Researcher: Which surface does this 82-residue minibinder cover on its target, the DUF1127 domain-containing protein from Rhodobacteraceae bacterium HTCC2150?

Target sequence: MTYVNLTQTQNGFLANLMDTLSSTFAKIGQDLIKKRMYRITVKELSALSGSELADLGIHRAQIRSIAYEGAYGAE

Starting binder: DDESIRAVIELIERLVEEVVARASSKRRRRIVRRLGRAYIDELIDIASLLARLGMPPEEVRRIVESMSESMVDFLETIIVSD

This is the structural model for those sequences.
């Protein structure tokens, strides 16, 4: 095989490594935002009165489950 | 840069007010607006943090956009929930 193919393979490996590190950093950022959405949702819903929760159709026991689904969805 | 992220935040603010306007009661509107403001404040804080940690502005913008869509969808869910 030619020298050019070996060089392209090495460059492709480095590019893939850089892409992996960048996507990992982005993934950490996304997870941080999801965690903050979850925590603020729990905080805000927990601060509501029983009548306010009832108006939203939410039982106090459901707050964490609802907040989790809102922040993380089905995944 | 800062201008593109600010534009996204302003769009999210408008979307939250559109969701608030669809709420069936004054009490629901107040609750959803308060939660929406809390979400927007968190988005601003985390966008600033990610930028300081060296995340490229384009990536910060994409993440903010994606999470804002989730936040608006959640607020819409609360409005329709009975």
């Amino acid at each position: 095989m030619t020298y050019v193919n070996l060089t392209q393979t090495q460059n492709g490996f480095l590019a893939n490594l850089m892409d992996t590190l960048s996507s990992t950093f982005a993934k950490i950022g996304q997870d941080l935002i999801k965690k903050r959405m979850y925590r603020i949702t729990v905080k805000e819903l927990s601060a509501l009165s029983g009548s306010e929760l009832a108006d939203l159709g939410i039982h106090r026991a459901q707050i964490r489950s609802i907040a989790y689904e809102g922040a993380y969805g089905a995944e | 840069d800062d201008e593109s992220i600010r534009a996204v935040i302003e769009l999210i603010e408008r979307l939250v007010e559109e969701v608030v306007a669809r709420a069936s009661s004054k009490r629901r509107r107040r609750i959803v607006r308060r939660l929406g403001r809390a979400y927007i404040d968190e988005l601003i804080d985390i966008a600033s943090l990610l930028a300081r940690l060296g995340m490229p502005p384009e990536e910060v913008r994409r993440i903010v956009e994606s999470m804002s869509e989730s936040m608006v969808d959640f607020l819409e869910t609360i409005i329709v929930s009975d």

Modeller: It covers a long, mostly helical surface, where target hydrophobics such as F25, I33, M37 and L56 lie among charged residues such as R36, E44 and D55. The binder lays its second and third helices along it. All the structures and binding outcomes here are computed, not measured.

Researcher: Binder R28, in helix 2, rests against target D55, forming a salt bridge and a hydrogen bond to its backbone. Does R28K make the binder stick better?

Modeller: No, predicted binding stays roughly where it was, and the starting design remains our template. The lysine touches target L56, while binder R27 picks up a salt bridge to target D55, which may compensate.

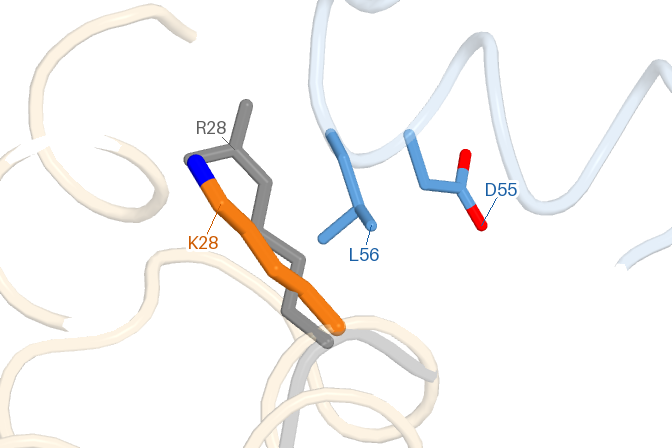
R28K beside target D55 and L56, with the old side chain gray, the new one orange and target residues blue. Throughout, dashed lines are the polar contacts of just the one model drawn; some don't hold up in repeat predictions, and the text doesn't count them.

Researcher: Binder L53, in helix 2, leans on target F25. Does L53M improve or worsen binding?

Modeller: Neither; it looks neutral in the prediction, so leucine stays. Methionine only grazes target F25, suggesting that close packing here matters little.

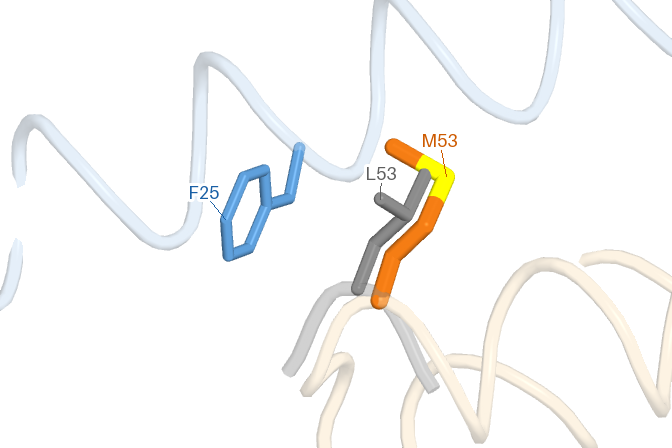
L53M with target F25.

Researcher: Binder S70, in helix 3, scarcely reaches target M37. Is S70R predicted to bind more strongly?

Modeller: Yes, it appears to, and this design becomes the template. Arginine lies against target M37, G70, A71 and E75, hydrogen-bonds to the backbone of G70 and G73, and forms a salt bridge with E75. Reaching the target's C-terminal end probably outweighs sitting near the positive target K34.

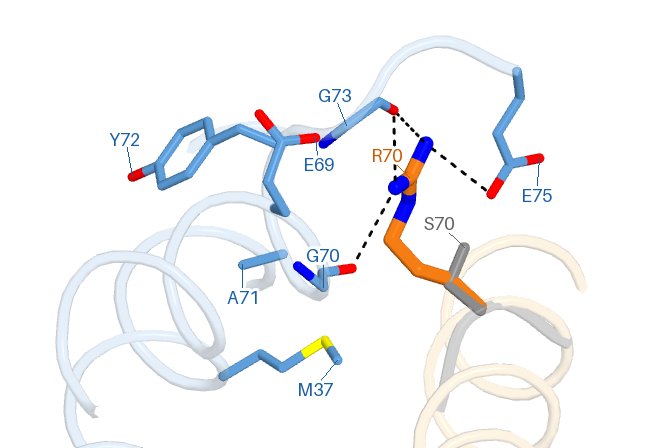
S70R with target M37, G70, A71, G73 and E75.

Researcher: Binder M71, in helix 3, sits against target M37. Does M71F gain or lose affinity?

Modeller: It loses predicted affinity, so methionine stays. The ring hardly meets target M37, binder F74 loses that contact, and binder R70 and S81 each lose a hydrogen bond to the target backbone. A rigid ring may fit poorly here.

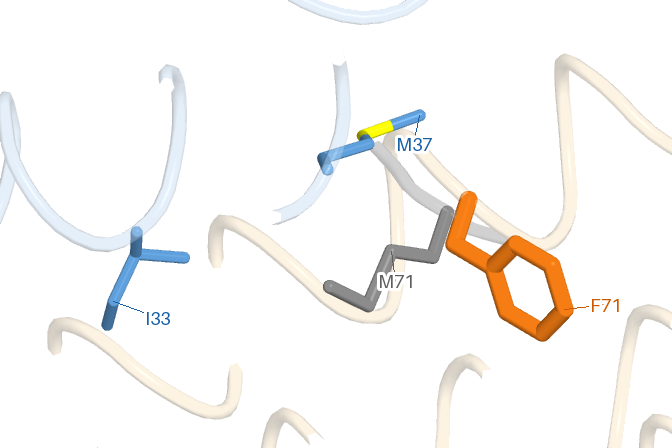
M71F with target I33 and M37.

Researcher: Back at binder L53, against target F25, does L53E make the binder stick better?

Modeller: No, modelled binding is about the same, and the template stands. Glutamate still touches target F25, presumably through its short carbon stem, so the position seems tolerant even of charge.

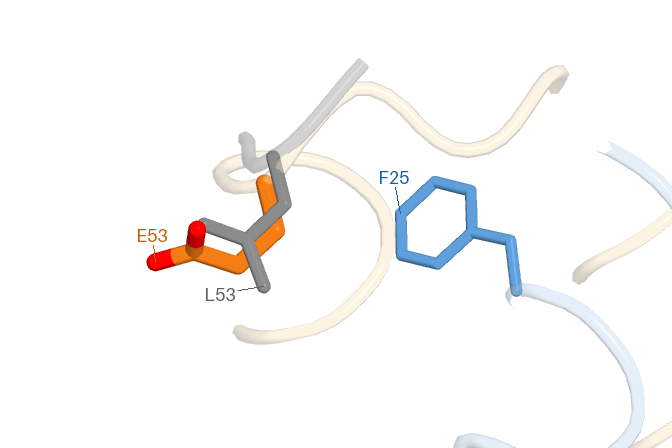
L53E with target F25.

Researcher: Binder Y39, in helix 2, contacts target M37 and I40 and hydrogen-bonds to T41. Does Y39N improve or worsen binding?

Modeller: Neither; the prediction is neutral, and tyrosine stays. Asparagine only brushes those three residues, and binder R70 loses its backbone hydrogen bonds and its contact with target M37. Binder L35 now meets target T41, but the contacts don't really explain why the losses are tolerated.

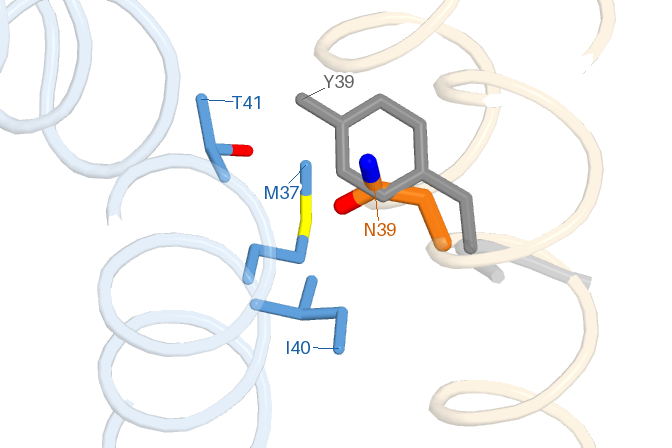
Y39N with target M37, I40 and T41.

Researcher: Binder I31, in helix 2, touches target L48, E52 and L56. Is I31F predicted to bind more strongly?

Modeller: Yes, it appears stronger, and the change joins the template. Phenylalanine keeps target L48 and L56, leaves E52, and reaches E44 and L45. The larger ring probably fills this leucine-lined patch more fully.

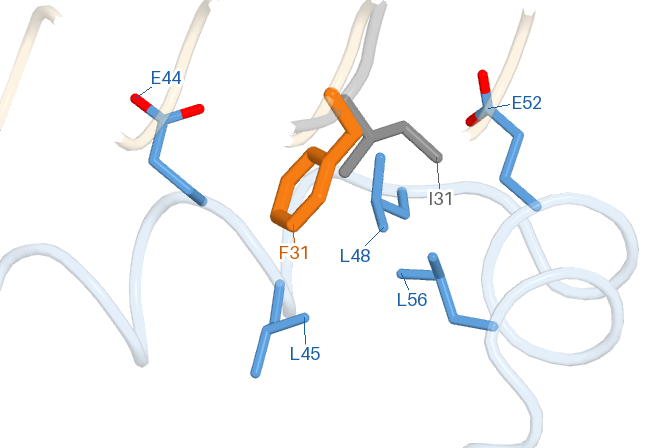
I31F with target E44, L45, L48, E52 and L56.

Researcher: Binder S81, in the terminal loop, hydrogen-bonds to the backbone of target L56. Does S81N gain or lose affinity?

Modeller: Neither; computed affinity is essentially unchanged, so serine stays. Asparagine loses the bond, while binder R27 gains a salt bridge to target D55. The bond may be minor, or its loss offset.

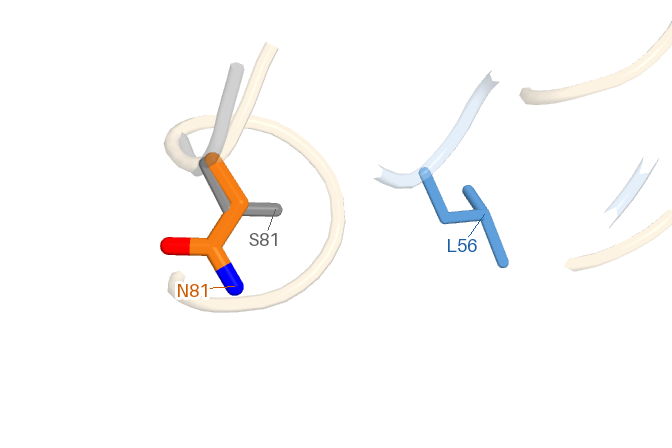
S81N with target L56.

Researcher: Binder L43, in helix 2, rests on target I33. Does L43A make the binder stick better?

Modeller: No, it makes predicted binding worse, and leucine is kept. Alanine has no lasting target contact, and binder R70 loses its hydrogen bond to target G70. Binder I63 gains contacts with target G29 and I33, but these apparently cannot replace leucine's hydrophobic bulk.

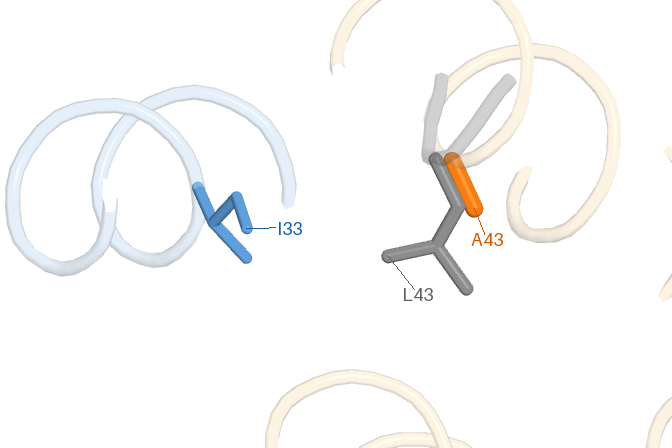
L43A with target I33.

Researcher: With F31 in the template, binder M71 still touches target M37. Does M71F improve or worsen binding in this setting?

Modeller: It worsens modelled binding, so methionine stays. This time the ring does contact target I33 and M37, yet binder R70 again loses its hydrogen bond to target G70. Disturbing that neighbour may cost more than the packing returns.

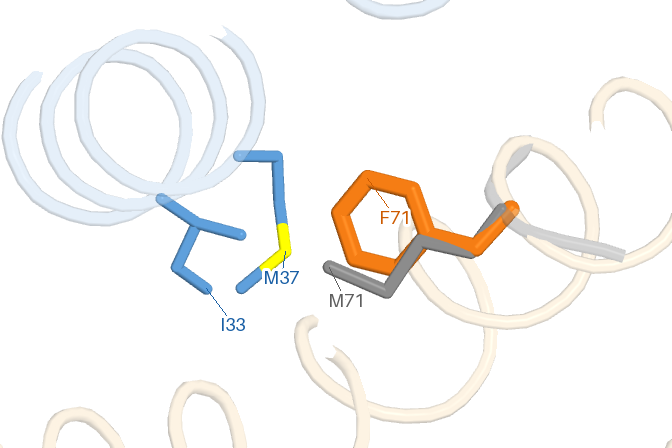
M71F with target I33 and M37.

Researcher: Binder E42, in helix 2, lies against target R36 and I40 and forms a salt bridge with R36. Is E42G predicted to bind more strongly?

Modeller: Yes, it appears to, and this design becomes the template. Glycine makes almost no contact, binder D45 takes over the salt bridge to target R36, and binder S81 loses its bond to target L56. The aspartate may be a better-placed partner, but glycine usually destabilizes helices, and the contacts don't fully explain the gain.

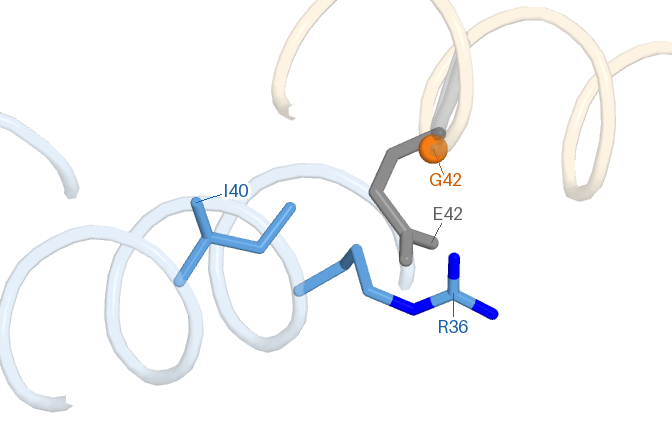
E42G with target R36 and I40.

Researcher: Binder F31 sits among target E44, L45, L48 and L56. Does F31Q gain or lose affinity?

Modeller: It loses a great deal of predicted affinity, so phenylalanine stays. Of those contacts, glutamine keeps only target L48. A polar amide probably covers the leucines poorly and is costly to remove from water.

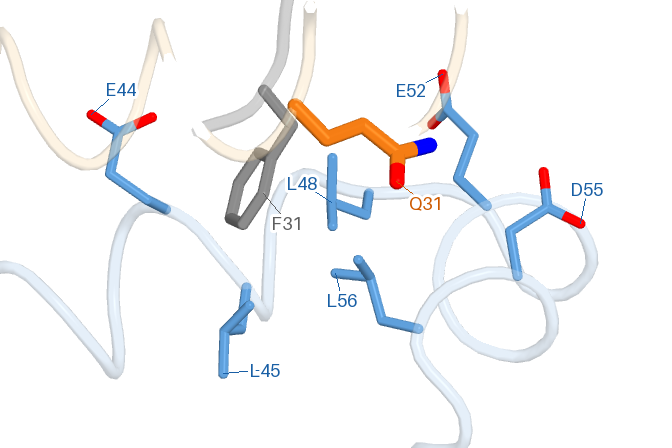
F31Q with target E44, L45, L48 and L56.

Researcher: Binder I63, in helix 3, touches target A26 and Q30. Does I63V make the binder stick better?

Modeller: No, expected binding hardly moves, and isoleucine stays. The shorter valine keeps target Q30 but gives up A26, which suggests that contact contributes little.

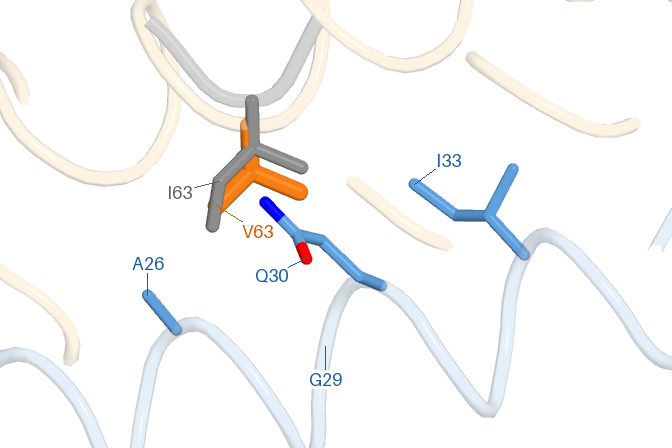
I63V with target A26, G29, Q30 and I33.

Researcher: Binder L35, in helix 2, lies against target E44. Does L35I improve or worsen binding?

Modeller: Neither; it is predicted to be neutral, and the template stands. Isoleucine makes the same contact, as might be expected from a side chain of equal size and similar chemistry.

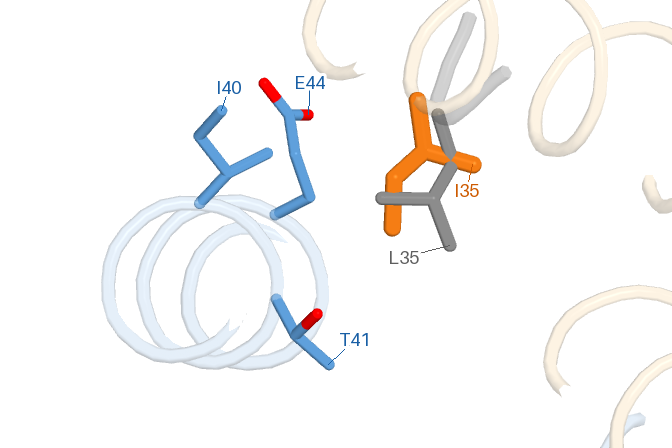
L35I with target I40, T41 and E44.

Researcher: Binder D41, in helix 2, has no consistent target contact. Is D41R predicted to bind more strongly?

Modeller: No, it appears comparable, so aspartate stays. Arginine finds no partner either, so the reversed charge is probably too far from the target to matter.

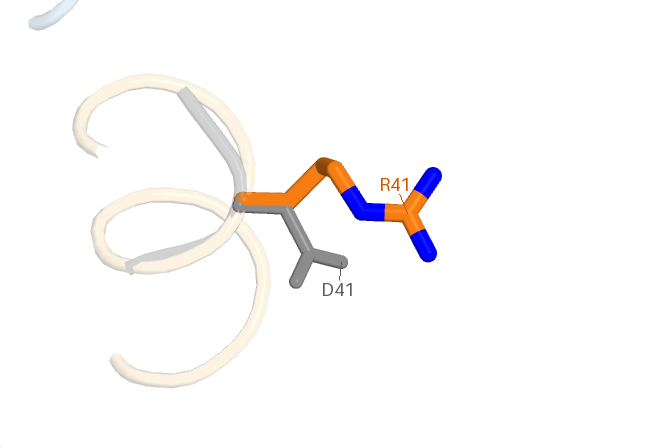
D41R, with no target residue near enough to draw.

Researcher: Binder E59, in helix 3, just brushes target A26. Does E59A gain or lose affinity?

Modeller: Neither; modelled affinity is about the same, and glutamate stays. Alanine has no stable target contact, but there was probably little to lose.

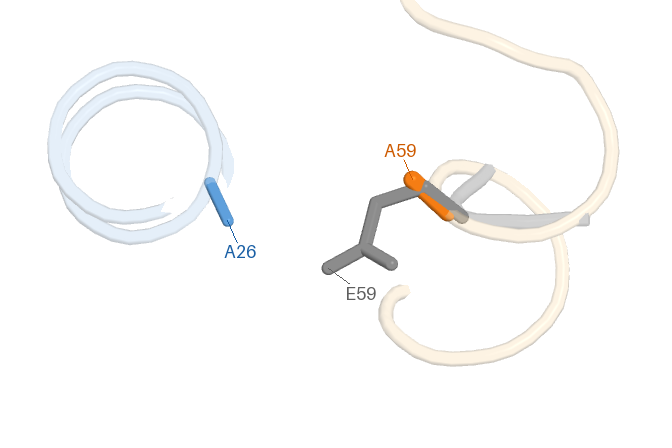
E59A with target A26.

Researcher: Returning to binder M71, against target M37, does M71R make the binder stick better?

Modeller: No, predicted binding gets worse, and methionine is retained. Arginine keeps target M37 and hydrogen-bonds to the backbone of target G70, but binder R70 loses its packing against target M37 and A71. As with phenylalanine, the cost may come from unsettling that neighbour.

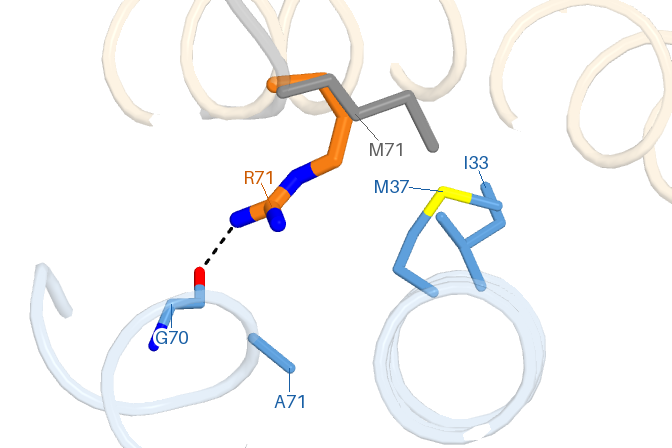
M71R with target I33, M37, G70 and A71.

Researcher: Binder R28 now touches target L56 and hydrogen-bonds to the backbone of target D55. Does R28P improve or worsen binding?

Modeller: Neither; it looks neutral in the prediction, so arginine stays. Proline loses the hydrogen bond but keeps target L56, which binder I78 also meets. Lying early in helix 2 probably makes proline tolerable.

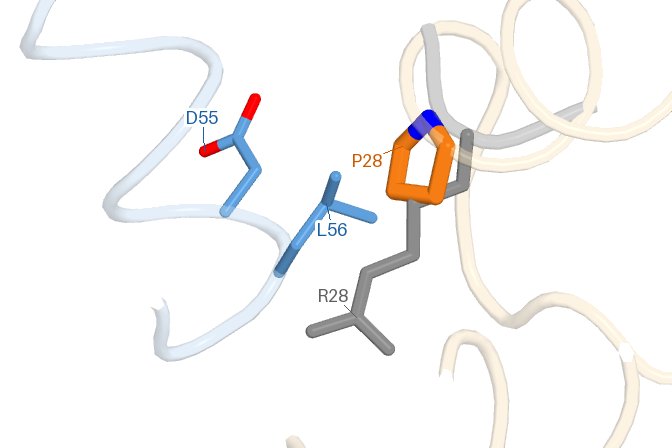
R28P with target D55 and L56.

Researcher: Which design is best overall?

Modeller: The one carrying S70R, I31F and E42G. It is predicted to bind far better than the start, with a confidently modelled interface.

Its sequence: DDESIRAVIELIERLVEEVVARASSKRRRRFVRRLGRAYIDGLIDIASLLARLGMPPEEVRRIVESMSERMVDFLETIIVSD

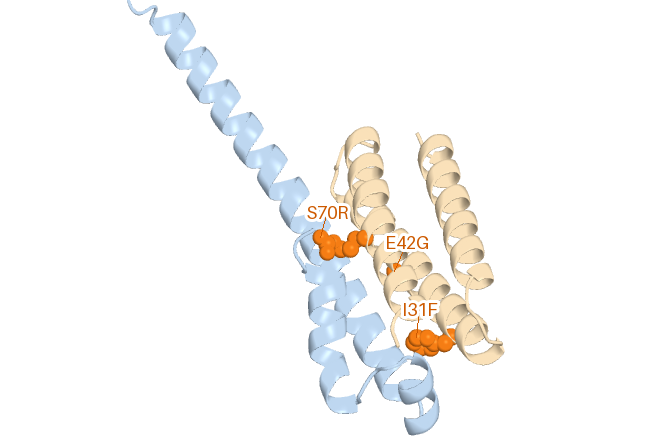
The whole final complex, with the target pale blue, the binder pale orange and side chains that differ from the start as orange spheres.

Researcher: What does this target want from a binder?

Modeller: The predictions favor an aromatic ring at binder position 31, against target L45, L48 and L56. They favor arginine at binder 70, reaching the backbone of target G70 and G73; its salt bridge to target E75 is absent from the final design. Leucine suits binder 43, against target I33, and flexible methionine suits binder 71, against target M37. Glycine is preferred to glutamate at binder 42, with binder D45 pairing with target R36.

They argue against glutamine at binder 31, alanine at 43, and phenylalanine or arginine at 71. The changes tried at binder 28, 35, 39, 41, 53, 59, 63 and 81 make little predicted difference. Overall, the predictions favor covering the target's hydrophobic patches and reaching its C-terminal backbone without disturbing neighbouring contacts.